The starting design was a nanobody (VHH) of 115 residues, modelled against bis(5'-nucleosyl)-tetraphosphatase from Traorella. Every structure and binding outcome described here was computed, not measured.

Target sequence: MEKSCGIILYTNIERKRYYLLIKDERGKIGFPKGHIEKNETELECALRETWEETSIMPDINSKFYKQIQYRLPNGSIKHVVYYLGYFEKQVPTHQQGYEHFEYLLLTYQEAIRALTHDNTKKILLDAESYLNQGWHYSF

Starting design: QVQLQESGGGLVQAGGSLRLSCAVSGISVSETVNYWYRQAPGKQRELVAIIFRKGRERYADSAKGRFTISRDNTKNTVYLQMDNLKPEDTAVYYCNAITDRDDYWGQGTQVTVSS

Numbering runs sequentially along each chain, without an antibody scheme. The binder's V33, F52, R53, R58 and I98 lay along a target helix bearing L43, E44, L47 and W51. Framework residues Y37 and R45 met target loop residue D59, while CDR3 reached target E42, S62, Y65 and Y83.

## Variant 1: position 100

With D to E at position 100, predicted affinity sank below that of the starting design, which remained the running best. In CDR3, D100 had hydrogen-bonded to the backbone of target E42 and L43, despite sitting near E42's negative charge. The longer acid may have fitted poorly, and the variant could not be placed reliably.

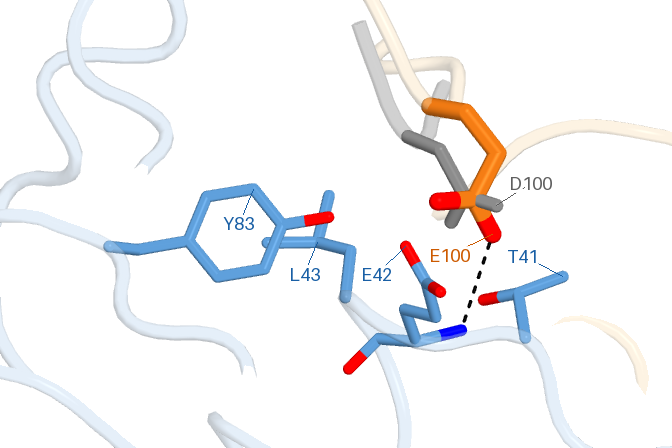
D to E at position 100 near target E42, L43 and Y83, with the old side chain gray, the new one orange and target residues blue. In every panel, a dashed line is a polar contact in that particular model; the text follows the consensus of the predictions, so the two can differ.

## Variant 2: position 53

With R to P at position 53, the binder was predicted to bind worse. In CDR2, R53 had formed a salt bridge and a backbone hydrogen bond with target E44, bonded to the backbone of target N39 and rested against target T41. Proline, lacking both charge and a backbone NH, kept only packing against target E44.

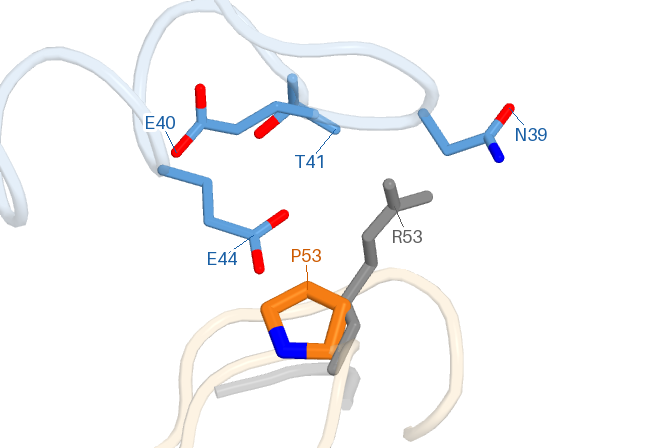
R to P at position 53, with target N39, T41 and E44.

## Variant 3: positions 35 and 100

With Y to I at position 35 and D to G at position 100, predicted binding went up, giving a new running best. Y35 in CDR1 had only grazed the target, and neither new residue made a lasting contact. Removing the acid near target E42 may have outweighed the lost hydrogen bonds, but the pairing left the credit uncertain.

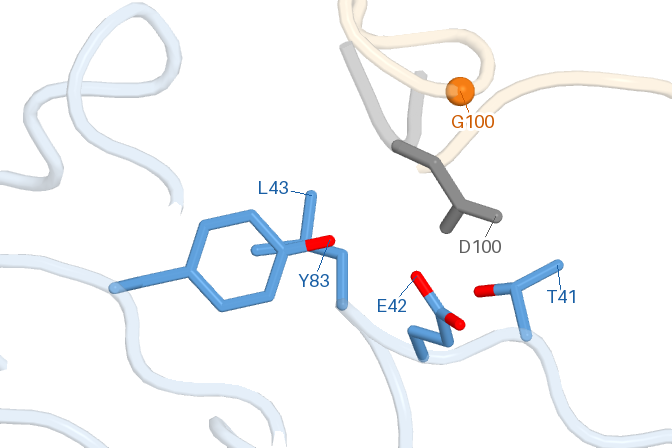
D to G at position 100, with target E42, L43 and Y83.

## Variant 4: position 56

R to H at position 56 yielded a binder expected to grip the target about as firmly as the running best, and it was not kept. R56 in CDR2 had sat near the like charge of target R48, whereas histidine made no stable contact. Relieving that apparent repulsion was evidently not enough.

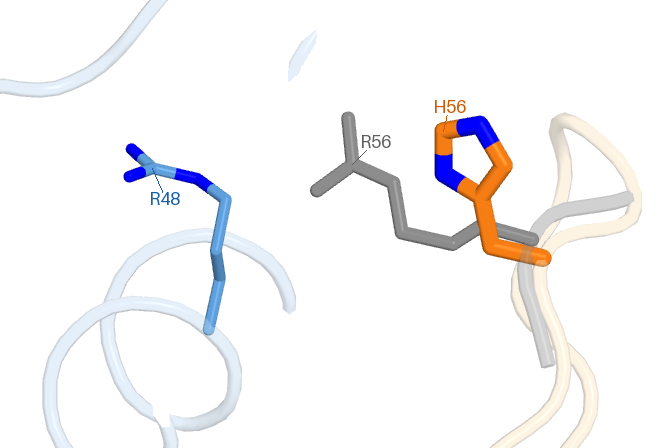
R to H at position 56, with target R48.

## Variant 5: position 53

For R to G at position 53, the prediction was greatly weakened binding, and the substitution was discarded. No dependable binding arrangement emerged. Glycine could supply neither arginine's salt bridge to target E44 nor its reach to target N39, suggesting that this side chain anchored CDR2.

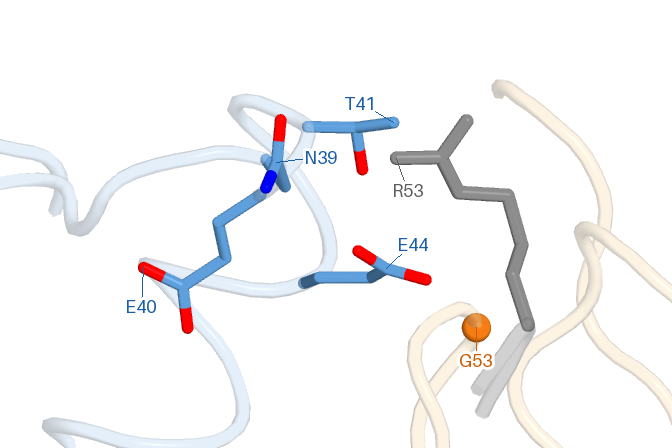
R to G at position 53, with target N39, T41 and E44.

## Variant 6: positions 53 and 56

With R to G at position 53 and R to H at position 56, predicted affinity fell far below the running best. The binder's placement was again uncertain. As the single substitutions suggested, removing a charge near target R48 could not offset losing the bonds to target N39 and E44.

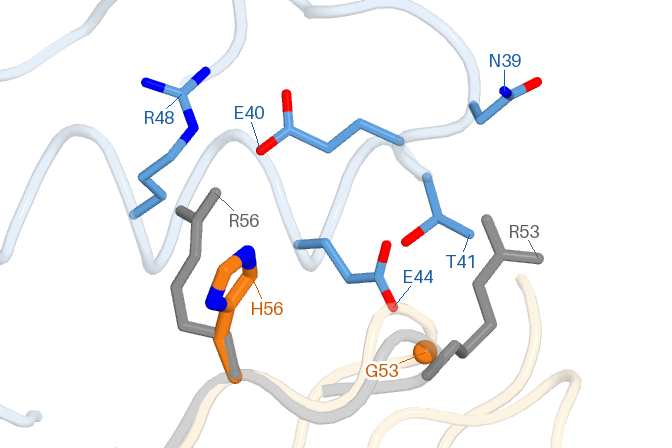
R to G at position 53 and R to H at position 56, with target N39, E44 and R48.

## Variant 7: position 58

With R to K at position 58, the binder was expected to bind worse, so arginine stayed. Both CDR2 side chains lay against target W51 and M57, and the contacts did not explain the loss. Arginine's flat guanidinium group may suit an aromatic neighbour better than lysine's amine does.

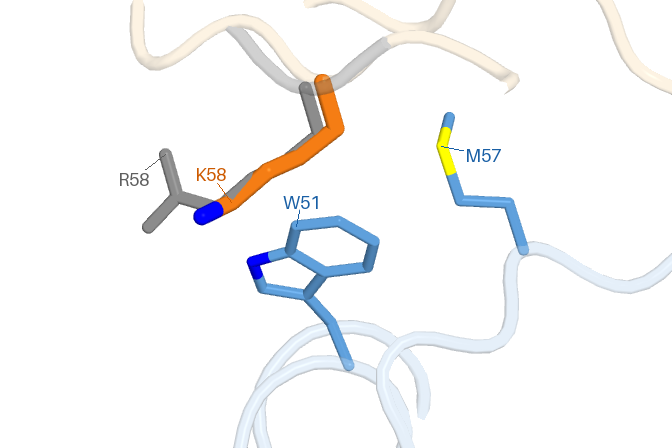
R to K at position 58, with target W51 and M57.

## Variant 8: positions 54 and 56

With K to Q at position 54 and R to T at position 56, computed binding rose, and both were carried forward. K54 had brushed target N39, Q54 brushed target E44, and T56 made no persistent contact. Less positive charge near target R48 may have helped, although histidine's neutral result in variant 4 argued against that change at position 56 being the whole explanation.

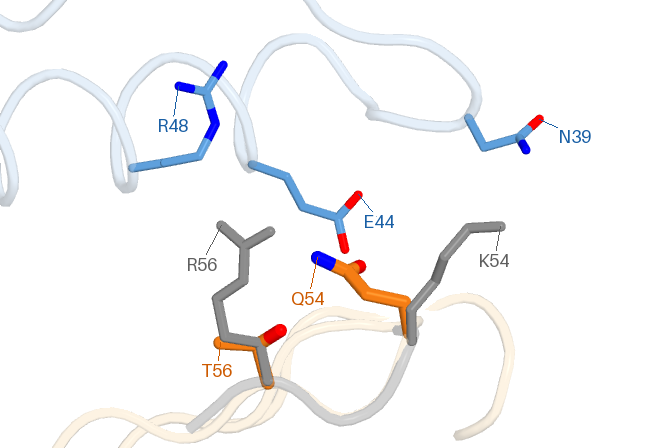
K to Q at position 54 and R to T at position 56, with target N39, E44 and R48.

## Variant 9: position 35

I to Y at position 35 gave a binder predicted to hold about as firmly as the running best, so isoleucine stayed. The restored tyrosine only skimmed target L47, P58 and I60. This indifference hinted that variant 3 had owed more to G100.

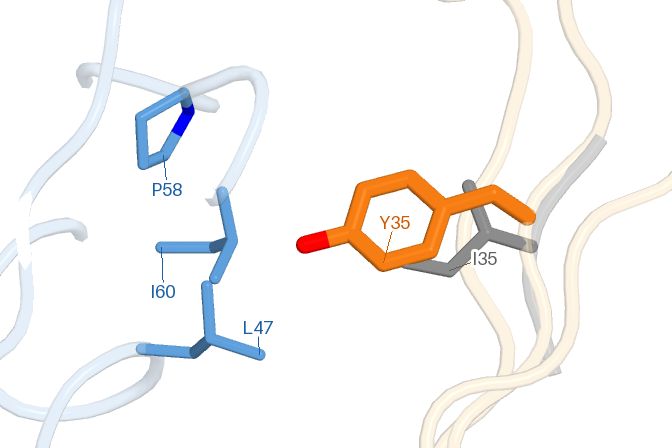
I to Y at position 35, with target L47, P58 and I60.

## Variant 10: positions 35 and 53

For I to Y at position 35 with R to G at position 53, the prediction was much weaker binding than the running best. Y35 and Q54 gained hydrogen bonds to the backbone of target P58 and N39, respectively, but G53 kept only its backbone bond to target E44. Since Y35 alone had changed little, the missing arginine was the likely cause.

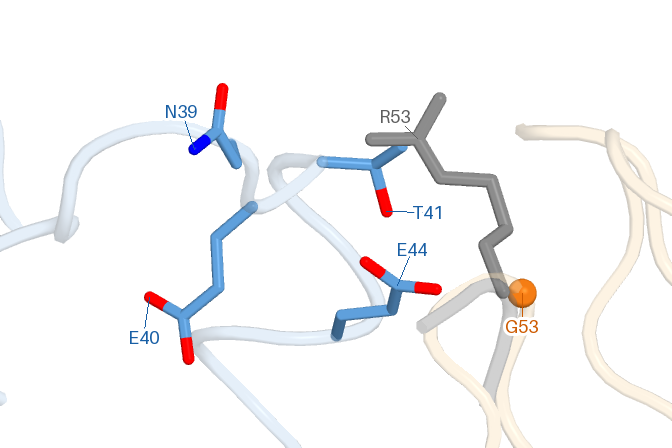
R to G at position 53, with target N39, T41 and E44.

## Variant 11: positions 35 and 56

With I to Y at position 35 and T to H at position 56, expected affinity dropped below the running best. Y35 again lightly touched the target, and neither residue at position 56 engaged it consistently. Comparison with variant 9 suggested that threonine was preferable to histidine here, for reasons the contacts did not reveal.

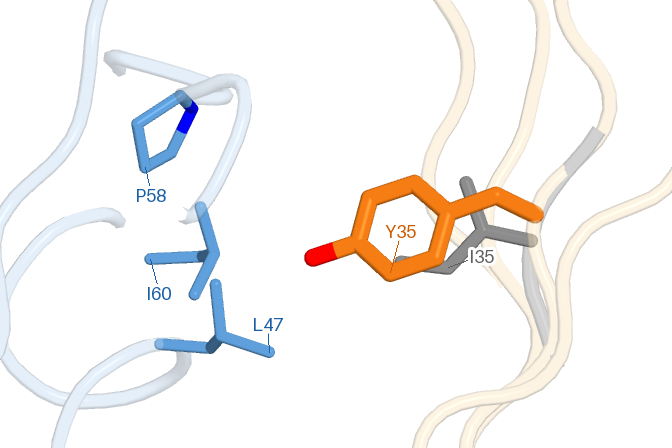
I to Y at position 35, with target L47, P58 and I60.

## Variant 12: positions 98 and 100

With I to V at position 98 and G to T at position 100, the binder was predicted to bind worse, and neither was kept. V98 still met target L43, while T100 added packing against target E42 and a backbone hydrogen bond to target Y83. Either the shorter V98 or a less flexible CDR3 could have outweighed these added contacts.

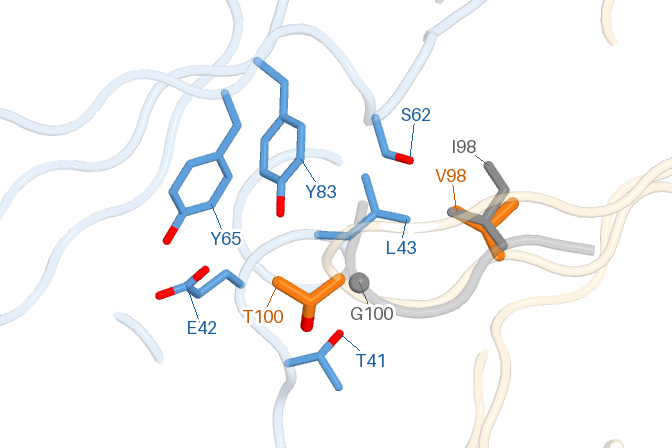
I to V at position 98 and G to T at position 100, with target E42, L43 and Y83.

## Variant 13: positions 58 and 103

With R to Y at position 58 and D to S at position 103, predicted binding went down sharply, leaving the running best in place. R58 had lain against target W51 and M57, and D103 in CDR3 against target S62. The variant had no trustworthy placement, and the two effects could not be separated.

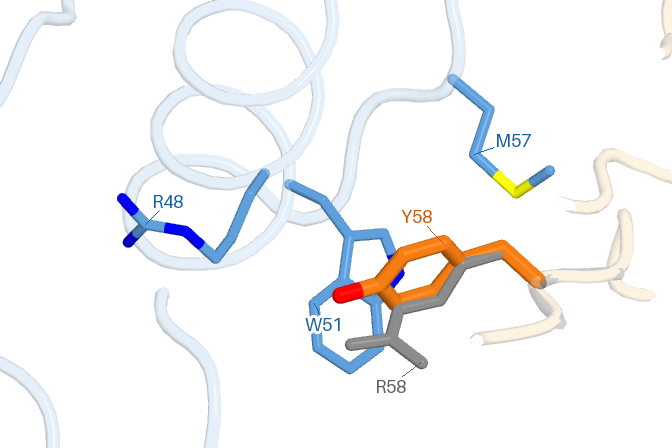
R to Y at position 58, laid onto the earlier design's pose, with target R48, W51 and M57.

## Variant 14: position 98

I to K at position 98 yielded a binder predicted to grip more firmly, and it became the running best. Lysine's hydrocarbon stem preserved the packing against target L43, and the binder's D103 gained a hydrogen bond to the backbone of target S62. Lysine formed no salt bridge with the target, so it may have helped by settling CDR3.

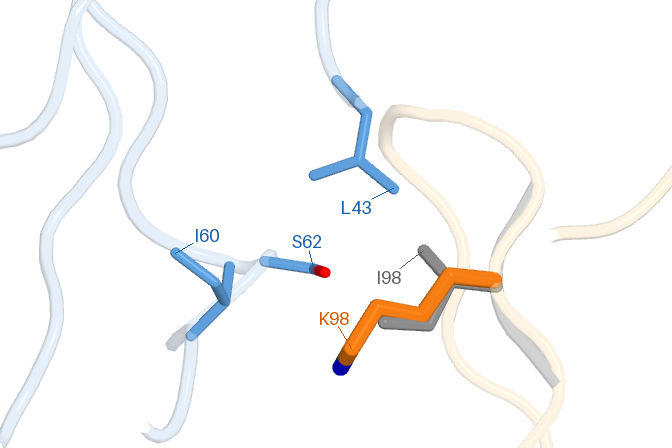
I to K at position 98, with target L43, I60 and S62.

## Variant 15: position 33

For V to A at position 33, the prediction was severely weakened binding, so valine stayed. V33 in CDR1 had nestled against target L43 and E44, whereas alanine only grazed the latter. The binder's D103 also lost its bond to the backbone of target S62. Removing two methyl groups probably left a gap against the helix.

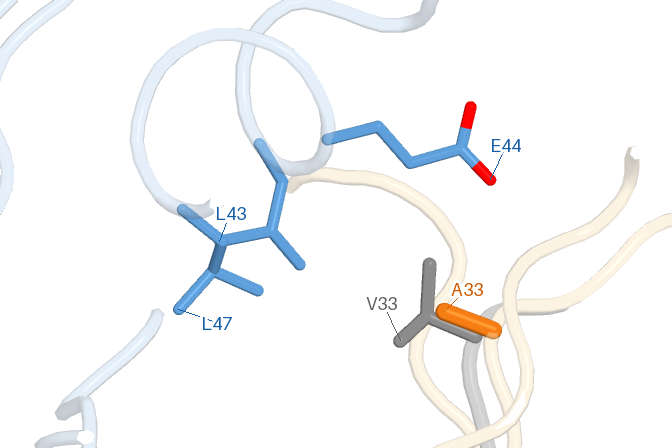
V to A at position 33, with target L43, E44 and L47.

## Variant 16: positions 53 and 98

With R to H at position 53 and K to Y at position 98, predicted affinity sank far below the running best. No convincing complex emerged. Shorter, mostly neutral histidine probably could not reproduce the salt bridge to target E44, but tyrosine might also have crowded target L43.

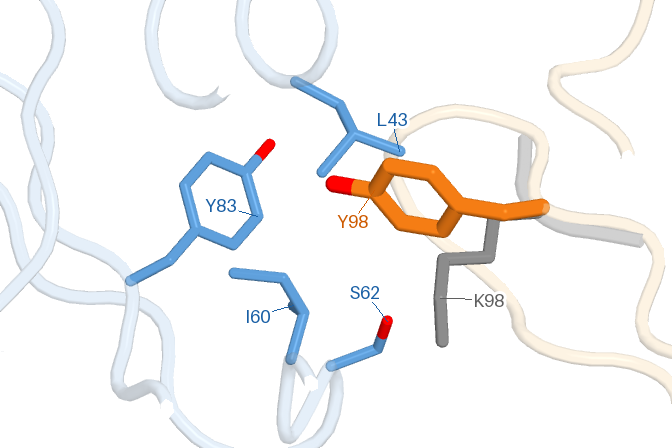
K to Y at position 98, laid onto the earlier design's pose, with target L43, I60 and S62.

## Variant 17: position 101

With R to W at position 101, the binder was expected to bind much worse, and the running best stood. R101 in CDR3 had rested against target Y65. The variant could not be positioned with confidence, perhaps because a rigid indole could not follow arginine's flexible path.

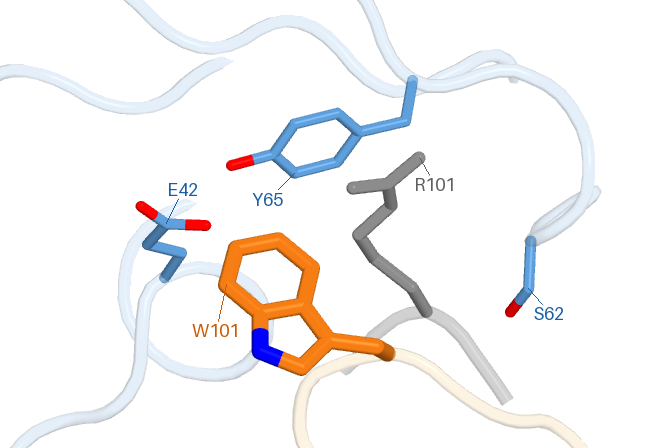
R to W at position 101, laid onto the earlier design's pose, with target E42, S62 and Y65.

## What the predictions favored

Variant 14 was the overall best, carrying I35, Q54, T56, K98 and G100. Its interface was modelled with confidence, and its predicted binding far exceeded that of the starting design.

Final design: QVQLQESGGGLVQAGGSLRLSCAVSGISVSETVNIWYRQAPGKQRELVAIIFRQGTERYADSAKGRFTISRDNTKNTVYLQMDNLKPEDTAVYYCNAKTGRDDYWGQGTQVTVSS

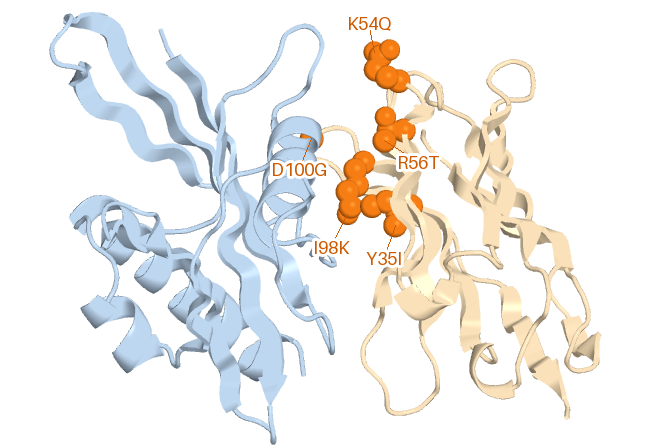
The whole final complex, with the target pale blue, the binder pale orange and side chains that differ from the start as orange spheres.

The predictions favored a binder that held the target helix with arginine at position 53, bridging to E44, and valine at position 33, filling the space beside L43 and E44. They preferred arginine at position 58 against target W51 and M57, arginine at 101 against target Y65, and lysine at 98 along target L43. The binder's Y37 and R45 at target D59, F52 on the helix and D103 at target S62 persisted, but were never varied individually.

At the margins, the predictions favored glycine at position 100 and the neutral pair Q54 and T56, while position 35 accepted isoleucine or tyrosine. They argued against an acid beside target E42, a smaller side chain at position 33, and the replacements tried for the arginines at 53, 58 and 101, even the conservative lysine at 58.